Researcher: A methionine at the very start of the chain marks this site on the target, a fibronectin type III domain-containing protein from Methylobacterium.

The target sequence is: MQLKPNMTVIEGQAKSVDPAPDGWGETVEFAVEQSGPADGYSDFLKASPGSTVTMFTAEPGTVQPGLSYTVTASVLGGPTGERVVLQDVKAKDR

The starting minibinder is: GEALSEPYLLPYKSKADVDVVVTVSDAATNKVLNTFTAKAKKNKTVLLEIKDVIAPIGSRIRVTVKATDKSGRIFITRFFFEAVSDDDQ

Predicted structure:
């Protein structure tokens, strides 16, 4: 048996960005266009196209509402329990 | 359950000198599968060695890192994994 860490690649659009409920960082509502595991990682989100994923970032301004991104995200333990944490963010080019 | 084939090396970095207690649990049942200790130096990455774990394939594993500094302040971080077979690529 091996321990496989979790990380999901998500392509989509940031729909809203709000201050996190605990006052630390931002919460992003992300509309999913495509989703799948990062290479060598388990996909703990299994987000369907057309669904929305709520994600957290500690850094304000990481994403902007209305813009499209490719992101990576992991399930981690936070101060208020489990949450989906943004890891890497890349703007989608035209 | 199946035994962990090789130690898993978990990178960990603390903002203070801490003593660390690492608890490996089944995330669904909260059953403790193993516990061990380590030390971490301020702002230095340490590789926490996770070993001697038995878990069912497909189970979700929680690794809880409880760090205590010299003044007794506690910091808790949790990481999540899937238990997979050795031939799962």
């Amino acid at each position: 048996m091996q321990l496989k860490p979790n990380m999901t690649v998500i392509e989509g659009q940031a729909k809203s960005v709000d201050p996190a409920p605990d006052g630390w960082g931002e919460t992003v509502e992300f509309a999913v266009e495509q989703s799948g595991p990062a290479d060598g990682y388990s996909d703990f989100l299994k987000a369907s196209p057309g669904s929305t994923v709520t994600m957290f970032t500690a850094e304000p301004g990481t994403v902007q509402p209305g813009l499209s991104y490719t992101v990576t995200a992991s399930v981690l333990g936070g101060p208020t329990g489990e949450r989906v944490v943004l890891q890497d963010v890349k703007a989608k080019d035209r | 359950g199946e035994a962990l084939s090789e130690p898993y090396l978990l990178p960990y970095k603390s903002k203070a000198d801490v003593d660390v207690v690492v608890t490996v649990s089944d995330a669904a049942t909260n059953k403790v599968l193993n516990t061990f200790t380590a030390k971490a130096k301020k702002n230095k990455t340490v590789l926490l060695e996770i070993k001697d774990v038995i878990a069912p394939i497909g189970s979700r594993i929680r690794v809880t890192v409880k760090a205590t500094d010299k003044s007794g302040r506690i910091f808790i971080t949790r990481f999540f994994f899937e238990a997979v077979s050795d031939d799962d690529q």

Modeller: All the structures and outcomes here come from computation rather than measurement. The binder's sixth strand pairs with the target's first, around Gln2 and Lys4, and also with target Gly77. Binder loops gather around target Met1.

Researcher: If E2K were the only change to the starting design, would binding remain the same?

Modeller: Yes, it is predicted to stay about the same. Glutamate and lysine both only graze target Met1 from this loop, so the charge seems to matter little.

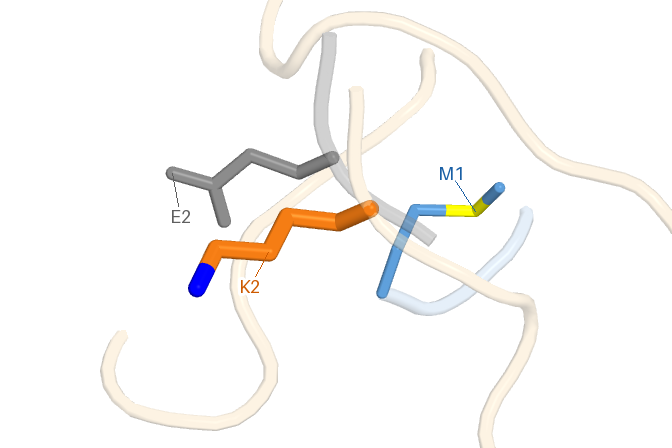
E2K beside target Met1, with the old side chain gray, the new one orange and target residues blue. The close-ups each come from a single predicted structure, whose polar contacts are dashed; some don't hold up in repeat predictions, and the text doesn't count them.

Researcher: Does F80V tighten or loosen the modelled complex?

Modeller: It loosens it greatly. Binder Phe80, on the sixth strand, rests against target Phe44, Val75, Leu76 and Glu82. Valine keeps the backbone hydrogen bond to target Asn6 but loses Val75 and Glu82. It is probably too small to cover this largely nonpolar patch.

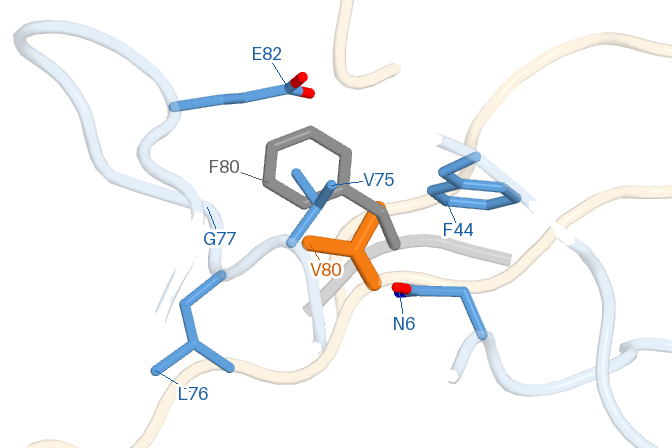
F80V with target Asn6, Phe44, Val75, Leu76, Gly77 and Glu82.

Researcher: Would the V53R variant outcompete the working design?

Modeller: No, it is predicted to lose badly. This loop valine only brushes target Met1, and arginine finds no lasting partner, though binder Leu4 gains contact with target Leu3. Such small changes don't explain the result; a long, charged side chain may disturb the binder's own packing.

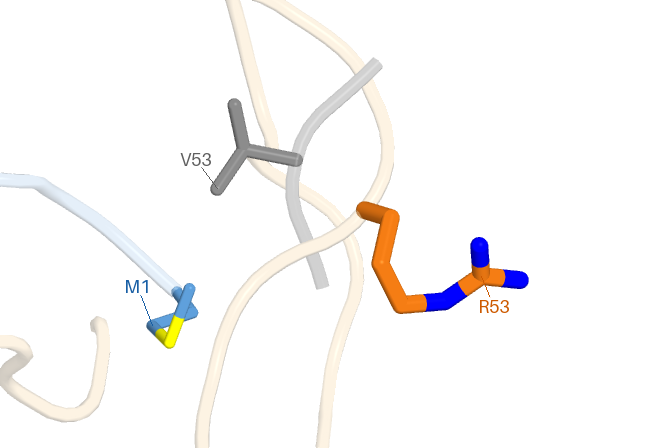
V53R near target Met1.

Researcher: Does R78W weaken or strengthen the association?

Modeller: Neither, in the model. Tryptophan keeps the sixth strand's backbone hydrogen bond and packing with target Gly77, and spreads onto Gly78 and Gly81. The extra coverage brings no evident gain.

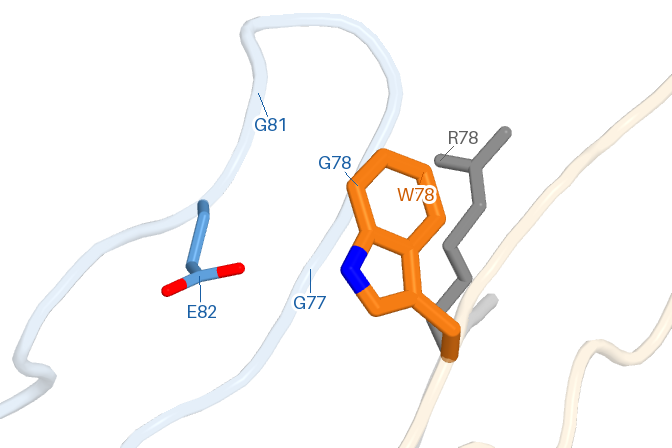
R78W with target Gly77, Gly78, Gly81 and Glu82.

Researcher: My colleague thinks the E82R variant binds more poorly than the working design. Is that so?

Modeller: Yes, the prediction agrees. Arginine keeps the strand's backbone pairing with target Lys4 and still touches Phe44, but loses glutamate's hydrogen bond and packing with Ser42. That loss, and perhaps a positive charge near Lys4, could account for it.

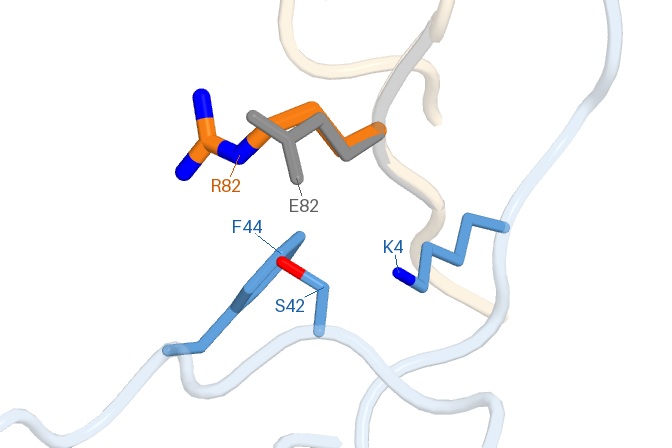
E82R with target Lys4, Ser42 and Phe44.

Researcher: With V84S alone, would binding remain the same?

Modeller: No, it is expected to decrease. Binder Val84 lies against target Gln2 and Lys4. Serine keeps the backbone bond to Gln2 but stops packing against it, and new hydrogen bonds to Gln2 from binder Ser85 and Asp86 don't compensate. Valine's branched, strand-favoring side chain probably fits better.

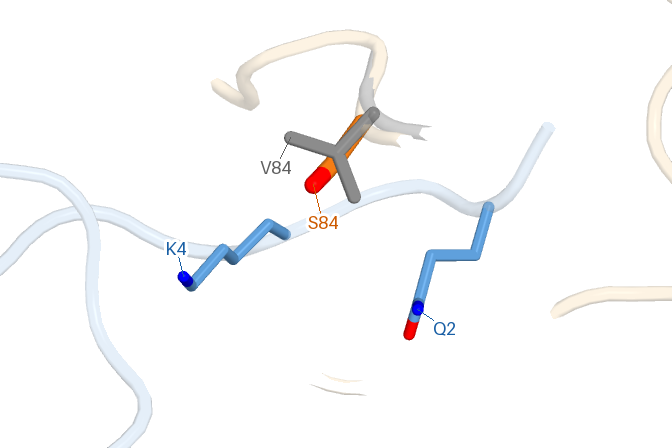
V84S with target Gln2 and Lys4.

Researcher: Does Q89L tighten or loosen the complex?

Modeller: Neither; the modelled complex holds about as well. The binder's last residue trades a faint touch on target Lys4 for packing against Gln2. Chain ends are often mobile, which may limit the value of such contacts.

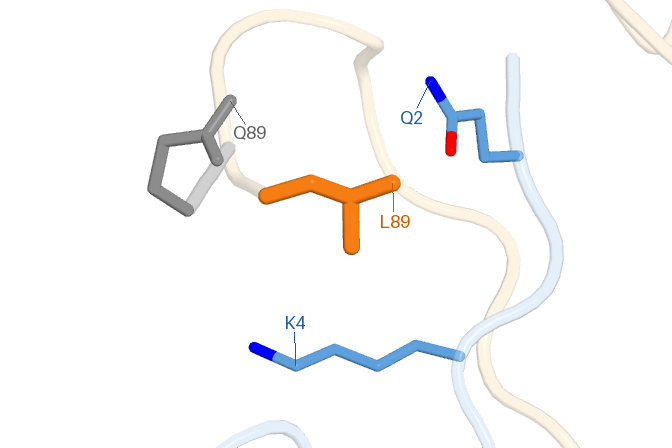
Q89L with target Gln2 and Lys4.

Researcher: Would the T77I variant outcompete the working design?

Modeller: Yes, the prediction favors it, and it becomes the working design. Binder Thr77 has no persistent target contact, and isoleucine merely skims target Gly77. However, binder Phe79 now settles against target Leu76, while binder Glu82 stops packing against Ser42. The benefit may be indirect, with a nonpolar side chain seating the sixth strand better.

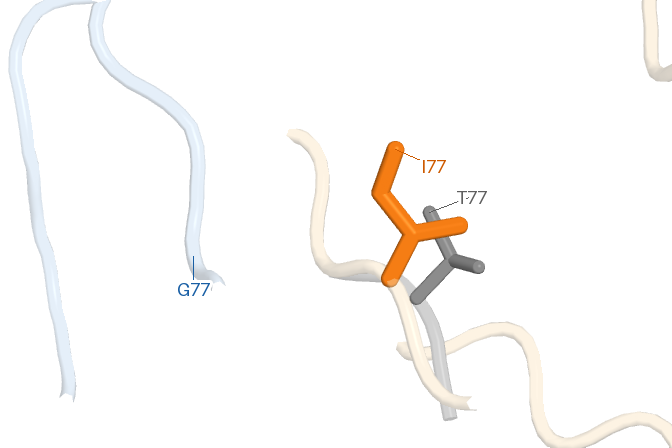
T77I beside target Gly77.

Researcher: Does V20A weaken or strengthen the association?

Modeller: Neither, as computed. Valine and alanine both stay clear of the target on the binder's second strand, and the smaller side chain appears to be tolerated.

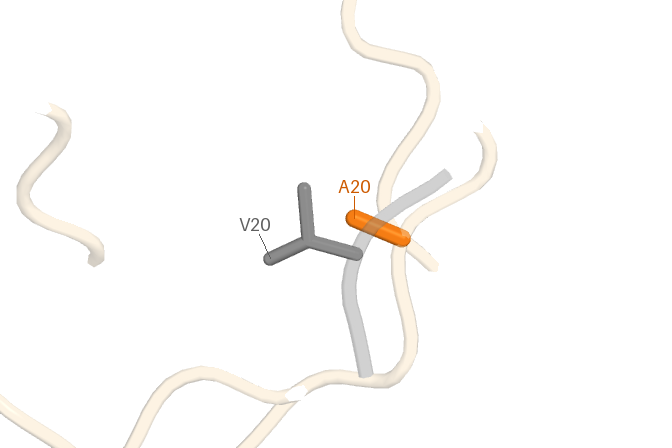
V20A, with no target residue close enough to draw.

Researcher: Is my colleague right that the F81L variant binds more poorly?

Modeller: No, predicted binding is comparable. Like phenylalanine, leucine lies against target Leu3, Lys4 and Pro5, so an aromatic ring seems unnecessary at this strand position. Binder Tyr8, Phe80 and Glu82 gain contacts with target Pro5, Gly77 and Ser42 respectively, without a net benefit.

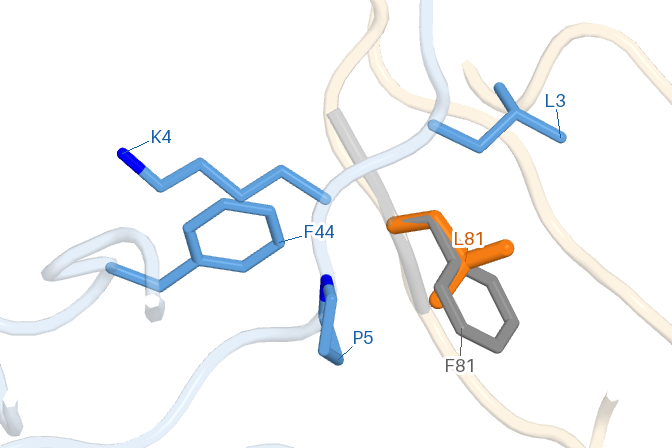
F81L with target Leu3, Lys4, Pro5 and Phe44.

Researcher: If I76S were the only difference, would binding remain the same?

Modeller: Yes, roughly, by prediction. On the sixth strand, isoleucine just grazes target Gly77, and serine grazes Gly77, Gly78 and Pro79. Neither makes a substantial contact.

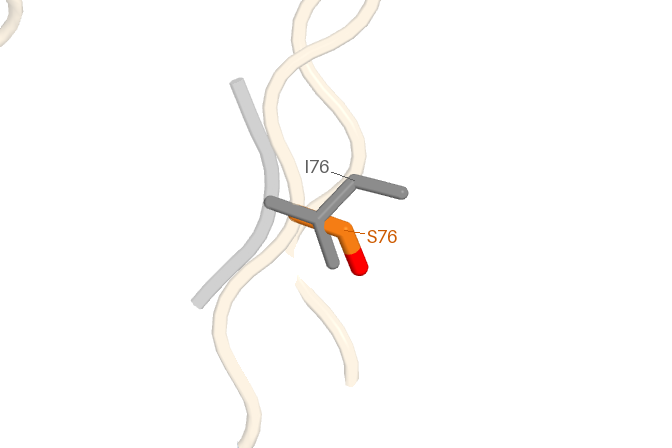
I76S, with no target residue near enough to show.

Researcher: Does L4I tighten or loosen the modelled complex?

Modeller: Neither. This loop residue stays against target Met1 and exchanges Gln2 for Leu3, which binder Ile50 now also reaches. Either nonpolar isomer seems to suit the spot.

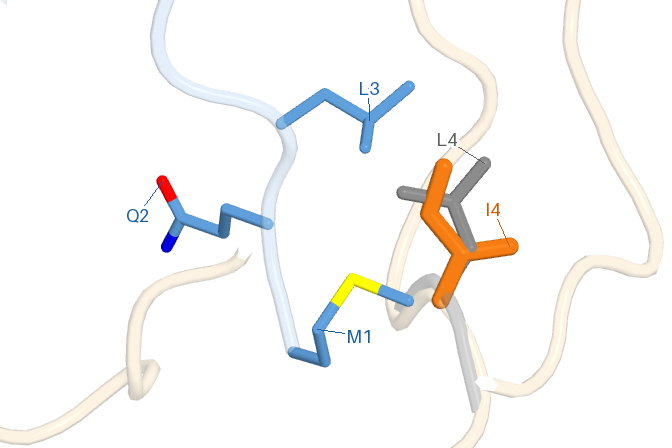
L4I with target Met1, Gln2 and Leu3.

Researcher: Would the R78A variant outcompete the working design?

Modeller: Yes, it is predicted to, and the substitution is carried forward alongside T77I. Alanine keeps the backbone bond and packing with target Gly77, while losing a hydrogen bond that arginine makes to the Gly78 backbone in the working design. The contacts don't explain the gain. Since tryptophan made no difference earlier, the backbone may do the essential work, with a small side chain perhaps easier to accommodate.

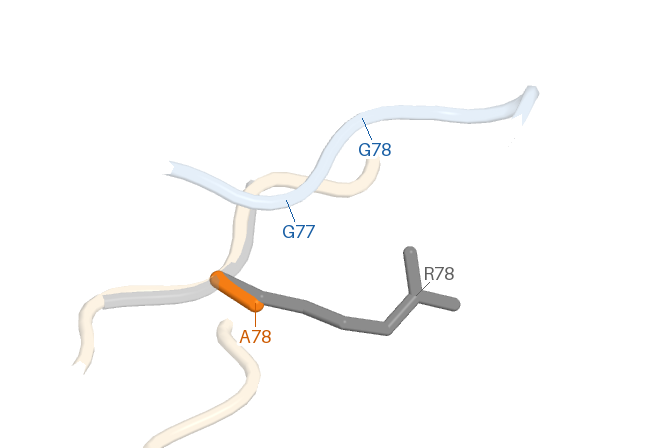
R78A with target Gly77 and Gly78.

Researcher: Does S5L weaken or strengthen the association?

Modeller: It weakens it in the model. Binder Ser5 hydrogen-bonds to the backbone of target Met1. Leucine instead lies against Met1, Gln2 and Leu3, and the loop rearranges: binder Ala3 swaps its backbone bond to Met1 for packing, Glu6 forms such a bond, and Leu4 leaves Met1 and Gln2. The added nonpolar contact apparently cannot replace the original arrangement.

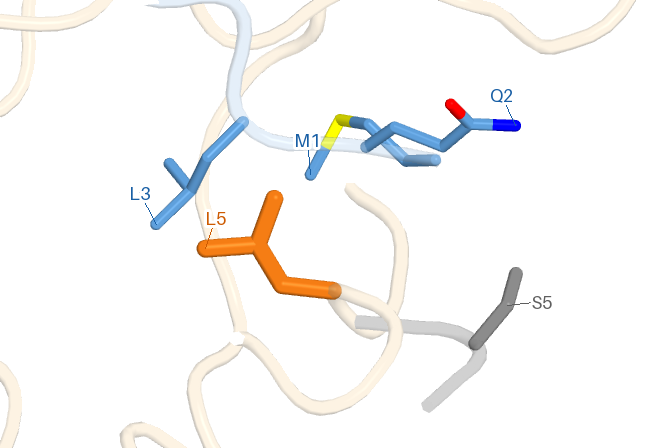
S5L with target Met1, Gln2 and Leu3, the old binder overlaid on the new pose.

Researcher: My colleague suspects the I77V variant binds more poorly. Do you agree?

Modeller: No, expected binding is similar. Valine skims target Gly77 just as isoleucine does. Both are branched and nonpolar, which suggests that this character matters more than length.

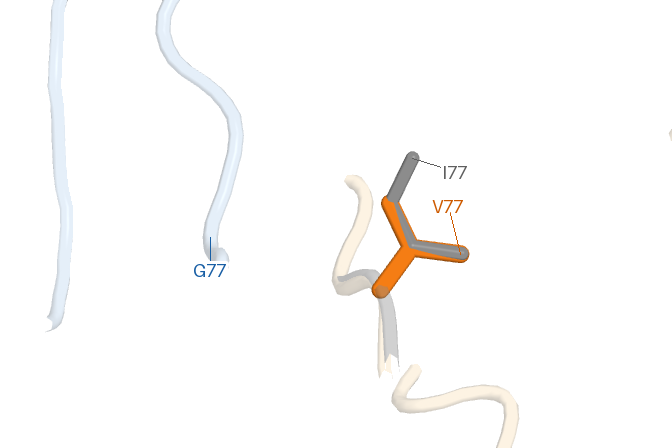
I77V beside target Gly77.

Researcher: With A3V as the only difference, would binding remain the same?

Modeller: Yes, the prediction is essentially unchanged. Both residues bond to target Met1 backbone to backbone, which either side chain allows in this loop.

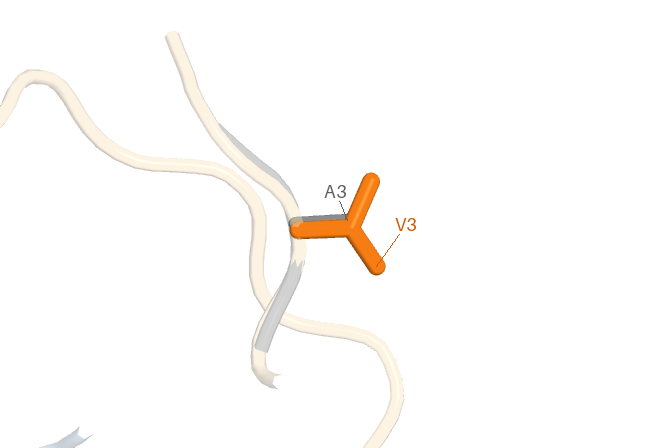
A3V, with no target residue close enough to draw.

Researcher: Which design comes out best, and what does this target want?

Modeller: The best carries T77I and R78A. It is predicted to bind far better than the start, and its modelled interface is confident.

Its sequence is: GEALSEPYLLPYKSKADVDVVVTVSDAATNKVLNTFTAKAKKNKTVLLEIKDVIAPIGSRIRVTVKATDKSGRIFIIAFFFEAVSDDDQ

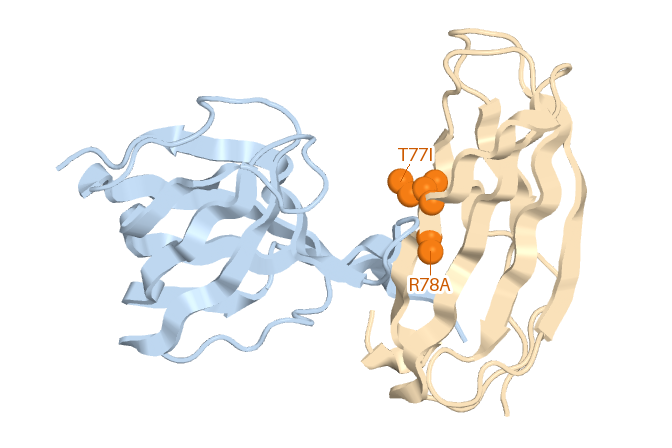
The whole final complex, with the target pale blue, the binder pale orange and the side chains that differ from the start as orange spheres.

Modeller: The predictions favor a binder strand whose backbone bonds to target Gln2, Lys4, Asn6 and Gly77. Along it, they favor a large aromatic at binder position 80 for the patch around target Phe44, Val75 and Leu76, phenylalanine or leucine at 81, glutamate at 82 facing target Ser42, and valine at 84. Isoleucine or valine suits binder position 77, and alanine suits 78. At target Met1, they favor the hydrogen bonds of binder Ser5, with a nonpolar residue at 4.

They argue against shrinking binder Phe80, putting arginine at 53 or 82, serine at 84, or leucine at 5. Extra contact alone, as with tryptophan at 78 or leucine at 89, brings no predicted reward.